Researcher: The target is bacterial glucose 1-dehydrogenase 1: MKRLEGKTAIVTGAAQGLGEAIAIRLAKEGCAGVTLADLQTEKAQAVAQGIEAESPWCKTLVVKCDVTSEADVIEMVQRHLQAFGKLDIMVANAGILIAHDITEFPADQWKRW

The starting antibody Fv, with heavy (HC) and light (LC) chains each numbered sequentially, is: VH: QVQLVQSGAEVKKPGASVKVSCKASGYTITGHPMHWVRQAPGQGLEWIGKIIPLKGDTHFNQKFEDRATLTVDRSTSTVYMELSSLRSEDTAVYYCAKQYGKALDYWGQGTTVTVSS VL: DIQMTQSPSSLSASVGDRVTITCRTSGNDKWGVAWYQQKPGKAPKLLIYNADKLADAVPSRFSGSGSGTDYTLTISSLQPEDFATYYCQHGDGETFTFGGGTKVEIK

The predicted pose of the binder on its target:
Amino acid sequence: MKRLEGKTAIVTGAAQGLGEAIAIRLAKEGCAGVTLADLQTEKAQAVAQGIEAESPWCKTLVVKCDVTSEADVIEMVQRHLQAFGKLDIMVANAGILIAHDITEFPADQWKRW
Amino acid sequence: QVQLVQSGAEVKKPGASVKVSCKASGYTITGHPMHWVRQAPGQGLEWIGKIIPLKGDTHFNQKFEDRATLTVDRSTSTVYMELSSLRSEDTAVYYCAKQYGKALDYWGQGTTVTVSS
Amino acid sequence: DIQMTQSPSSLSASVGDRVTITCRTSGNDKWGVAWYQQKPGKAPKLLIYNADKLADAVPSRFSGSGSGTDYTLTISSLQPEDFATYYCQHGDGETFTFGGGTKVEIK
Repeated sequence: MKRLEGKTAIVTGAAQGLGEAIAIRLAKEGCAGVTLADLQTEKAQAVAQGIEAESPWCKTLVVKCDVTSEADVIEMVQRHLQAFGKLDIMVANAGILIAHDITEFPADQWKRW
Repeated sequence: QVQLVQSGAEVKKPGASVKVSCKASGYTITGHPMHWVRQAPGQGLEWIGKIIPLKGDTHFNQKFEDRATLTVDRSTSTVYMELSSLRSEDTAVYYCAKQYGKALDYWGQGTTVTVSS
Repeated sequence: DIQMTQSPSSLSASVGDRVTITCRTSGNDKWGVAWYQQKPGKAPKLLIYNADKLADAVPSRFSGSGSGTDYTLTISSLQPEDFATYYCQHGDGETFTFGGGTKVEIK
């Protein structure tokens, strides 16, 4: 059984660099769902396609998200929950997330990356 | 411990509406969609729809889309299902159920709705 | 808009028997179906998710298998408390669908 089998994750800044590498690694470790959030959605889609080819157990979702926009962050989580039914892992790679009622990161006291 | 507690049994006349509540405890409701499923006497499970409490977006079985409404009160962690224009074939036990991944891991105790003249 | 065909609709078995229930979907399911047990007058209880994963506190005599469109629930050695109705279920980002159910009765 893979270490993250069945888990679902959101990775911000997932179109390239560290975020891309993290998304790939989460899928290889067994995640059933990975949301790749980035402003550069074409690059994120290419990452998502590569993940599904290399990790066929993993379904991906690409979301355009400006992490400085509370509305975008809430929509990102809403779409993730619609697609995957739960959120286990949040990787705030793209910087500060500002969102009310995300269980790990309340809007008023977000940790900075 | 996750718990879903539903409101009590209802008896309604044809043409009326019914509103059933489902109070969630033991988890944060904005983290998981909530579903409604019904079961007529001697019949199988029938999916009605779901609500995603974070923004309140809903998705329905097409059969119920015109008559069912799902709402949430996040401050009380309570989801509501309203079914309008009731008919005798709407007589059933109505369940709320919490989504976890692609499955429904916790269920309410059920609410019996009887529609009769 | 996935249709679920569950078979058989009922079966009779004795304690200790191996029981197999099948579920066919009209389209592929990437993660696999879920399985539920329901006893009379009670809410359904999750047994299996993602085709083959046991839910918490479910005895190991229950197992699931299958992929794509064909799925199976197996009870390796039927116990008295296992006489119940079993349902399979598919879900995607928009809709959920249940199979018609399989009633497992004492022979």

Modeller: Every structure and outcome here is computed by a prediction model rather than measured.

Researcher: Up, down or flat: predicted binding after HC K55D?

Modeller: Down, sharply. HC Lys55 in CDR-H2 forms a salt bridge with target Glu75, lies against Ile74 and Gln78, and makes a backbone hydrogen bond to Gln78. The mutant has no reliable pose. Aspartate probably turns the attraction to Glu75 into repulsion.

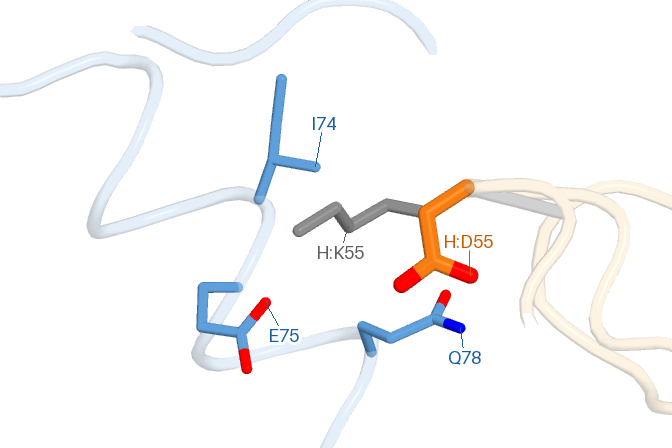
HC K55D overlaid on the earlier pose, with the old side chain gray, the new one orange, and target Ile74, Glu75 and Gln78 blue. The close-ups each come from a single predicted structure, whose polar contacts are dashed; the text goes by what most predictions agree on, which may be fewer bonds.

Researcher: Does HC P33M make a better or a worse binder?

Modeller: A much worse one, as predicted. HC Pro33 in CDR-H1 rests on target Gly85, and with methionine the complex cannot be placed with confidence. A long side chain may not fit so near the target backbone.

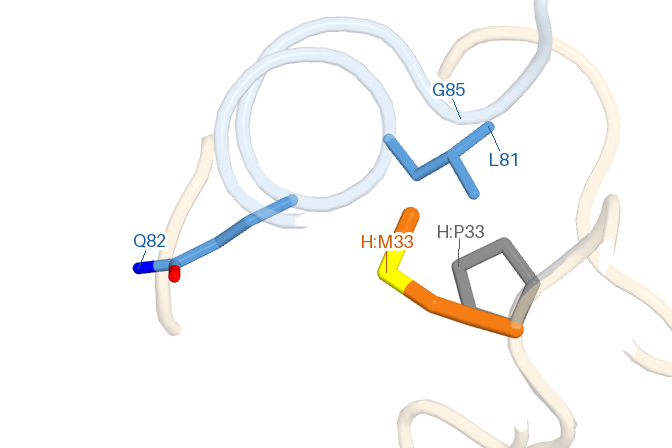
HC P33M overlaid on the earlier pose, with target Leu81, Gln82 and Gly85.

Researcher: Should HC Y100F be avoided?

Modeller: Yes, predicted binding drops steeply. HC Tyr100 in CDR-H3 leans on target Lys86, while phenylalanine leaves the pose uncertain. Only a hydroxyl is removed, so a polar group on the ring may matter, though tyrosine shows no hydrogen bond to the target.

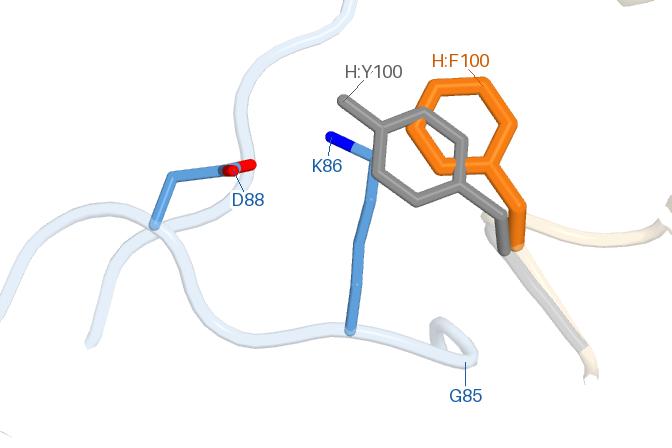
HC Y100F overlaid on the earlier pose, with target Gly85, Lys86 and Asp88.

Researcher: Does HC D57Y reduce affinity?

Modeller: Yes, modelled affinity falls a long way. HC Asp57 in CDR-H2 touches and hydrogen-bonds to target Gln78. Tyrosine yields no dependable pose, perhaps because its bulky ring cannot reproduce that short polar link.

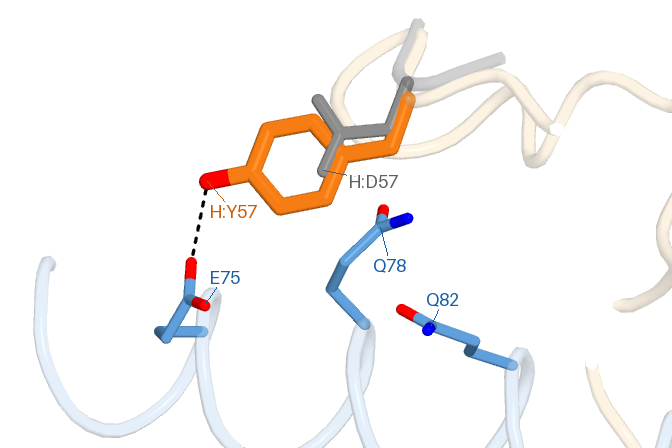
HC D57Y with target Glu75, Gln78 and Gln82.

Researcher: Is HC Q99L an upgrade?

Modeller: No, it is a large predicted downgrade. HC Gln99 in CDR-H3 sits against target Gly85, and leucine gives no trustworthy pose. A polar amide may suit that exposed backbone better than a branched hydrocarbon. The starting sequence remains the best design so far.

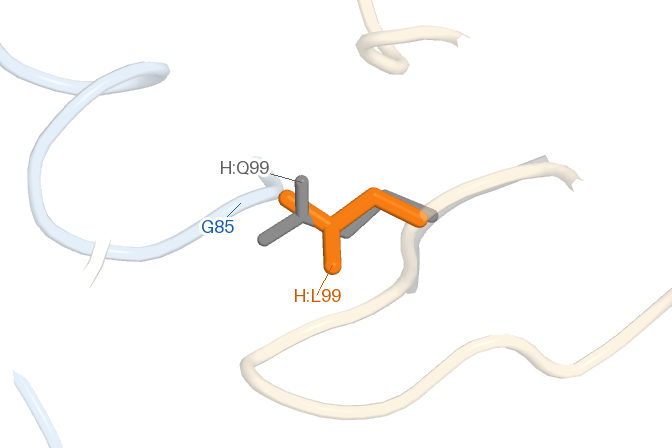
HC Q99L with target Gly85.

Researcher: Is binding preserved with HC G31F?

Modeller: Preserved and improved, according to the prediction. HC Gly31 in CDR-H1 only grazes target Leu81 and the Gly85 to Leu87 stretch. Phenylalanine reaches Val77, Leu81, Ile102, Glu104 and Phe105, and covering this mostly hydrophobic patch probably explains the gain. LC Trp31 also picks up target Thr8, while HC His32 loses target Lys86. This mutant becomes the best design so far.

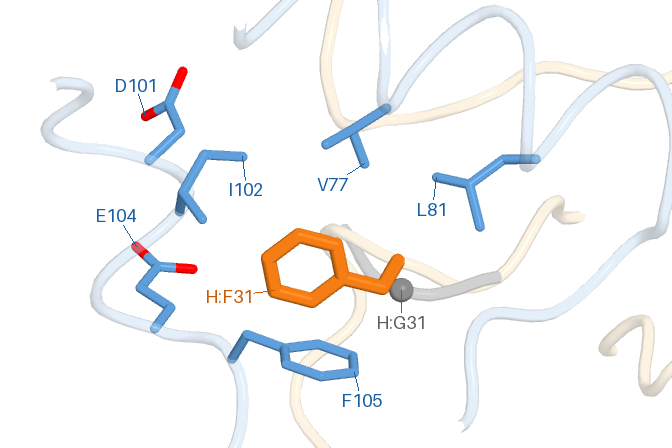
HC G31F with target Val77, Leu81, Asp101, Ile102, Glu104 and Phe105.

Researcher: Up, down or flat after HC T30L+F31L+G101L?

Modeller: Predicted binding goes down. HC Leu30 loses the threonine's hydrogen bond to target Glu104, and HC Leu31 reaches only target Leu81 and His100. In CDR-H3, HC Leu101 meets target Ala32 and Lys86, where glycine made only glancing contact. The pose shifts, and HC His59 lets go of target Gln82. No single change can be blamed.

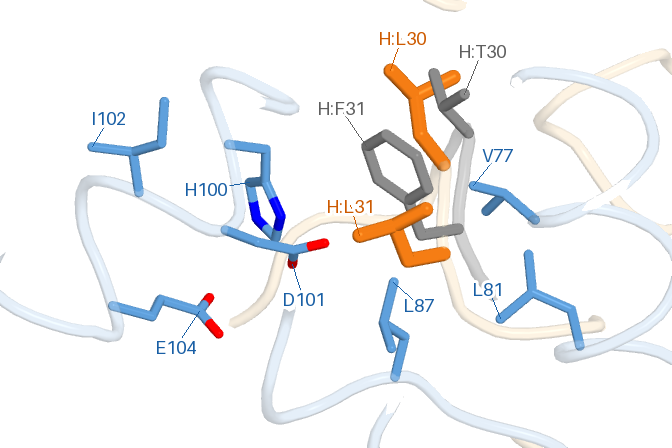
HC F31L+T30L with target Val77, Leu81, Leu87, His100, Asp101, Ile102 and Glu104.

Researcher: Is the binder better or worse with HC T30I?

Modeller: Worse, in the prediction. Isoleucine cannot make HC Thr30's hydrogen bond to target Glu104 and only brushes Leu81. HC Phe31 also loses target Glu104 and Phe105, so the threonine hydroxyl may help seat the neighboring ring.

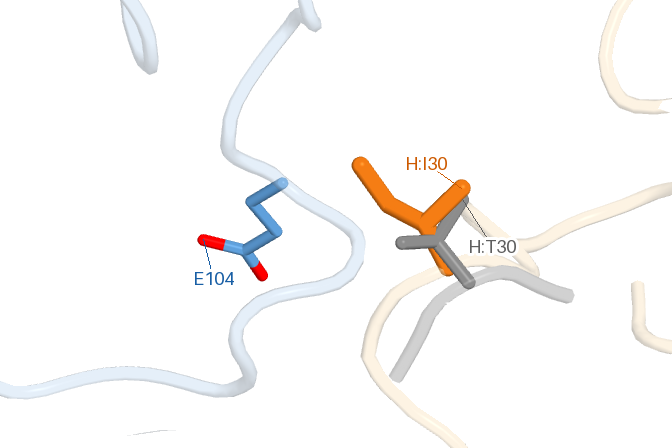
HC T30I with target Glu104.

Researcher: Should HC P33A+I52F+G101D be avoided?

Modeller: Yes, expected binding drops. HC Ala33 loses proline's light touch on the target, while HC Phe52 in CDR-H2 meets the same target Gln78, Leu81 and Gln82 as isoleucine. HC Asp101 adds a backbone hydrogen bond with target Gly85 and contact with Lys86. However, HC Lys55 and Asp57 both lose their hydrogen bonds to target Gln78, which may outweigh those gains. Which change is responsible is unclear.

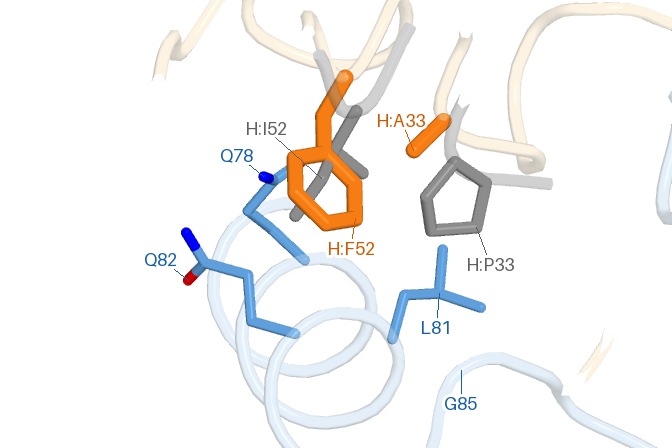
HC I52F+P33A with target Gln78, Leu81, Gln82 and Gly85.

Researcher: Does HC P33N reduce affinity?

Modeller: Yes, computed affinity decreases greatly. Where proline skims target Leu81 and Gly85, asparagine hydrogen-bonds to the backbone of both. HC Phe31 gains target Leu87 but loses Leu81 and Glu104, HC His32 regains target Lys86, and HC Leu54 loses target Ile74. These trades do not readily explain so large a drop.

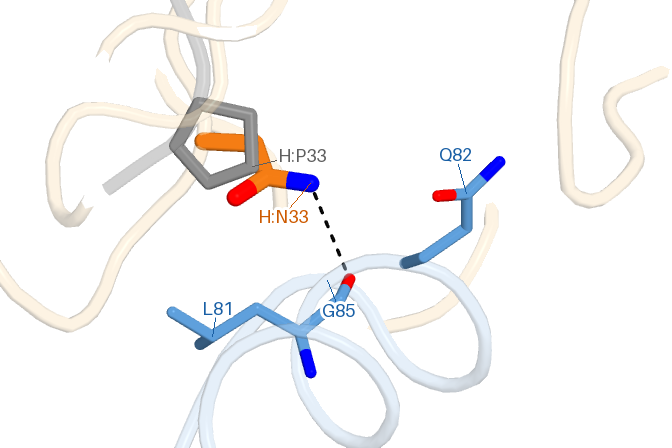
HC P33N with target Leu81, Gln82 and Gly85.

Researcher: Is HC F31V+Y100N with LC W31Y an upgrade?

Modeller: No, it is a severe modelled downgrade. HC Val31 keeps only target Leu81, and HC Asn100 scarcely reaches target Gly85 and Lys86. In CDR-L1, LC Trp31 covers target Thr8, Ala32, Lys59 and Phe84, whereas tyrosine makes no lasting contact. Three large rings shrink or vanish together, so their separate costs are unknown.

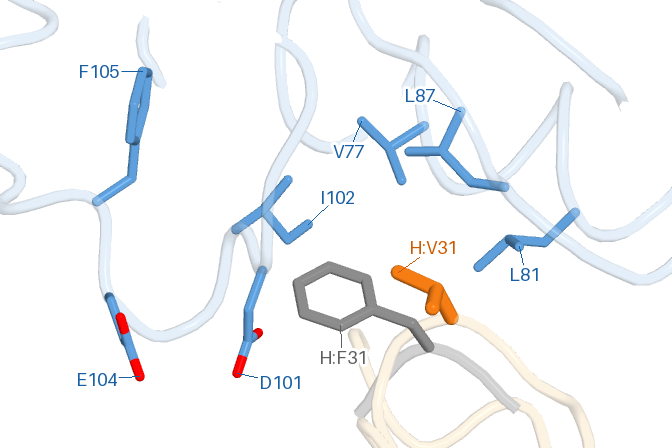
HC F31V with target Val77, Leu81, Leu87, Asp101, Ile102, Glu104 and Phe105.

Researcher: Is binding preserved with HC I29F?

Modeller: No, it is predicted to be reduced. Neither residue at this CDR-H1 position holds a contact with the target, yet HC Phe31 loses target Glu104 and LC Trp31 loses target Thr8. The effect is presumably indirect, perhaps through loop shape.

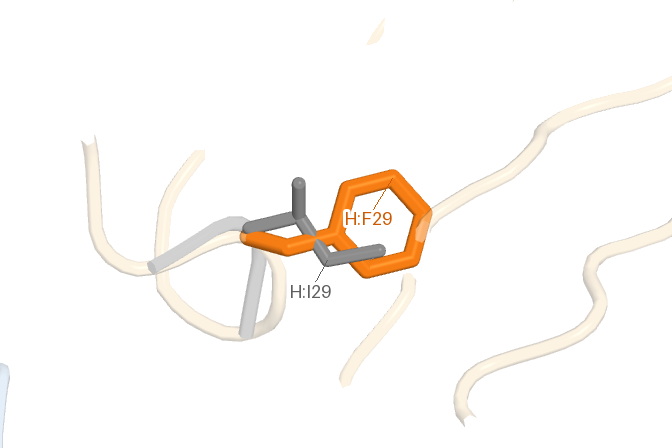
HC I29F, with no target residue near enough to draw.

Researcher: Up, down or flat after HC I52K?

Modeller: Far down, by prediction. HC Ile52 lies on the target helix at Gln78, Leu81 and Gln82, and lysine leaves no credible pose. Burying a charge beside Leu81 is probably costly.

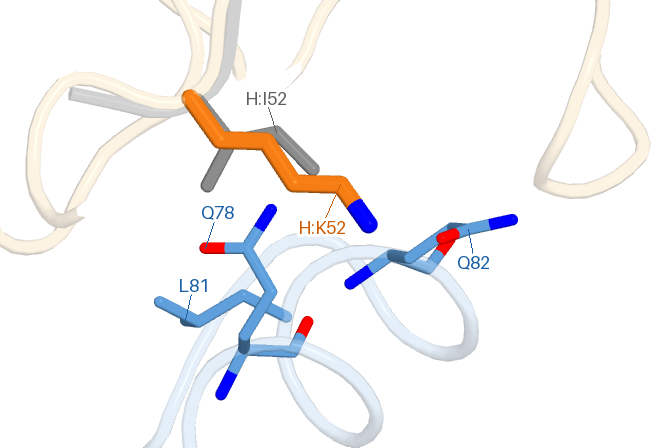
HC I52K overlaid on the earlier pose, with target Gln78, Leu81 and Gln82.

Researcher: Does HC D57G give a better or a worse binder?

Modeller: A far worse predicted binder. Glycine hardly touches target Gln78, and the aspartate's hydrogen bond is gone. Since both a larger and a smaller residue fare badly here, that bond probably matters.

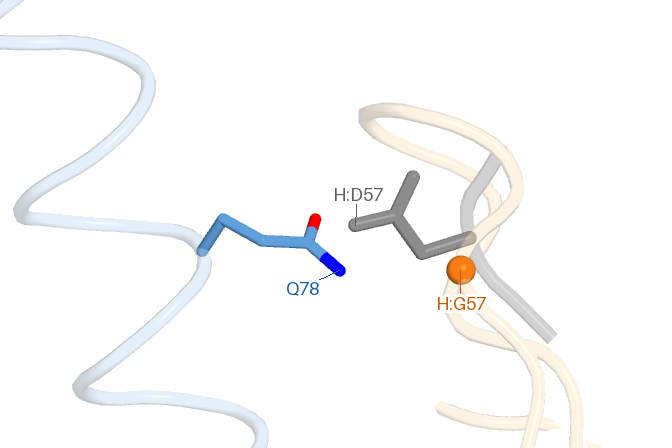
HC D57G with target Gln78.

Researcher: Should HC Y100H be avoided?

Modeller: Not necessarily; it is neutral in the prediction. Histidine rests on target Lys86 as tyrosine does, though LC Trp31 loses target Thr8. That fits a preference for a polar ring. The best design so far still carries only HC G31F.

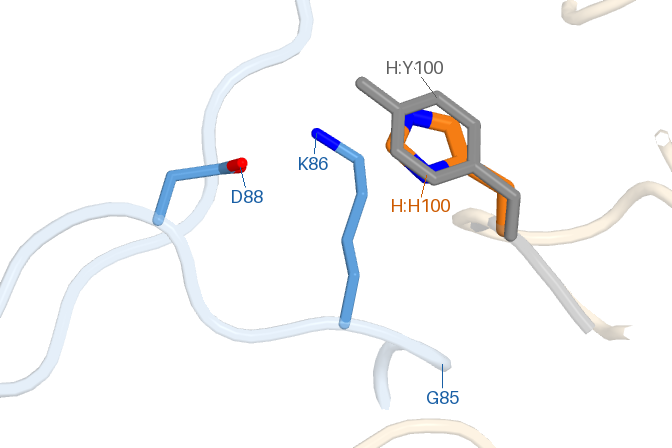
HC Y100H with target Gly85, Lys86 and Asp88.

Researcher: Does HC P33N+Y100H+G101L reduce affinity?

Modeller: No, predicted affinity increases greatly, and all three changes are kept. HC Asn33 again hydrogen-bonds to the backbone of target Leu81 and Gly85. HC His100 now adds a hydrogen bond to target Lys86 and contact with Gly6, while HC Leu101 lies against target Ala32 and Lys86, which it covers far more fully than glycine. HC Phe31 trades target Leu81 and Glu104 for Leu87, and HC Ile52 loses target Gln78.

Alone, HC P33N is very harmful and Y100H neutral, and G101L otherwise appears only in a weaker triple mutant. The changes may cooperate around the target's Gly85 and Lys86 loop, but none can take sole credit.

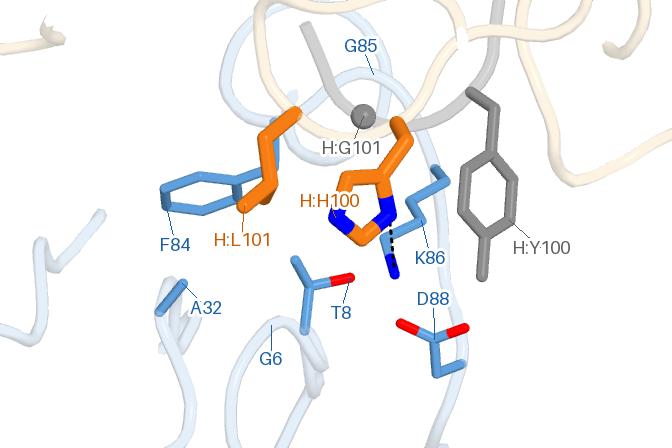
HC G101L+Y100H with target Gly6, Thr8, Ala32, Phe84, Gly85, Lys86 and Asp88.

Researcher: Which design is best overall?

Modeller: HC G31F+P33N+Y100H+G101L, which has a confidently modelled interface and is predicted to bind far better than the start: VH: QVQLVQSGAEVKKPGASVKVSCKASGYTITFHNMHWVRQAPGQGLEWIGKIIPLKGDTHFNQKFEDRATLTVDRSTSTVYMELSSLRSEDTAVYYCAKQHLKALDYWGQGTTVTVSS VL: DIQMTQSPSSLSASVGDRVTITCRTSGNDKWGVAWYQQKPGKAPKLLIYNADKLADAVPSRFSGSGSGTDYTLTISSLQPEDFATYYCQHGDGETFTFGGGTKVEIK

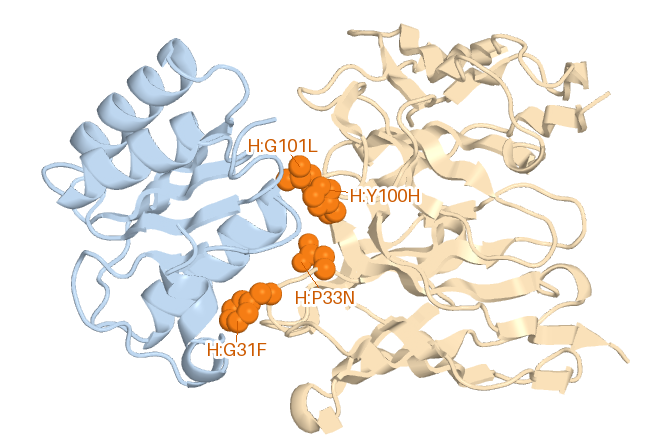
The final complex, with the target pale blue, the binder pale orange and the changed side chains as orange spheres.

Researcher: What does this target want from a binder?

Modeller: The predictions favor a large aromatic at HC 31, covering target Val77, Leu87, Ile102 and Phe105. Along the target helix, they favor hydrophobic HC Ile52 against Leu81, positive HC Lys55 opposite Glu75, and HC Asp57 bonding to Gln78. Around target Gly85 and Lys86, they favor HC Gln99 and the combination of HC Asn33, His100 and Leu101, which supplies hydrogen bonds and close packing. LC Trp31 covers target Ala32, Lys59 and Phe84 and looks worth keeping, as do HC Ile29 and Thr30.

They disfavor a negative charge at HC 55, lysine at HC 52, methionine at HC 33, tyrosine or glycine at HC 57, nonpolar replacements at HC 30, 99 or 100, and HC Asn33 without its CDR-H3 partners.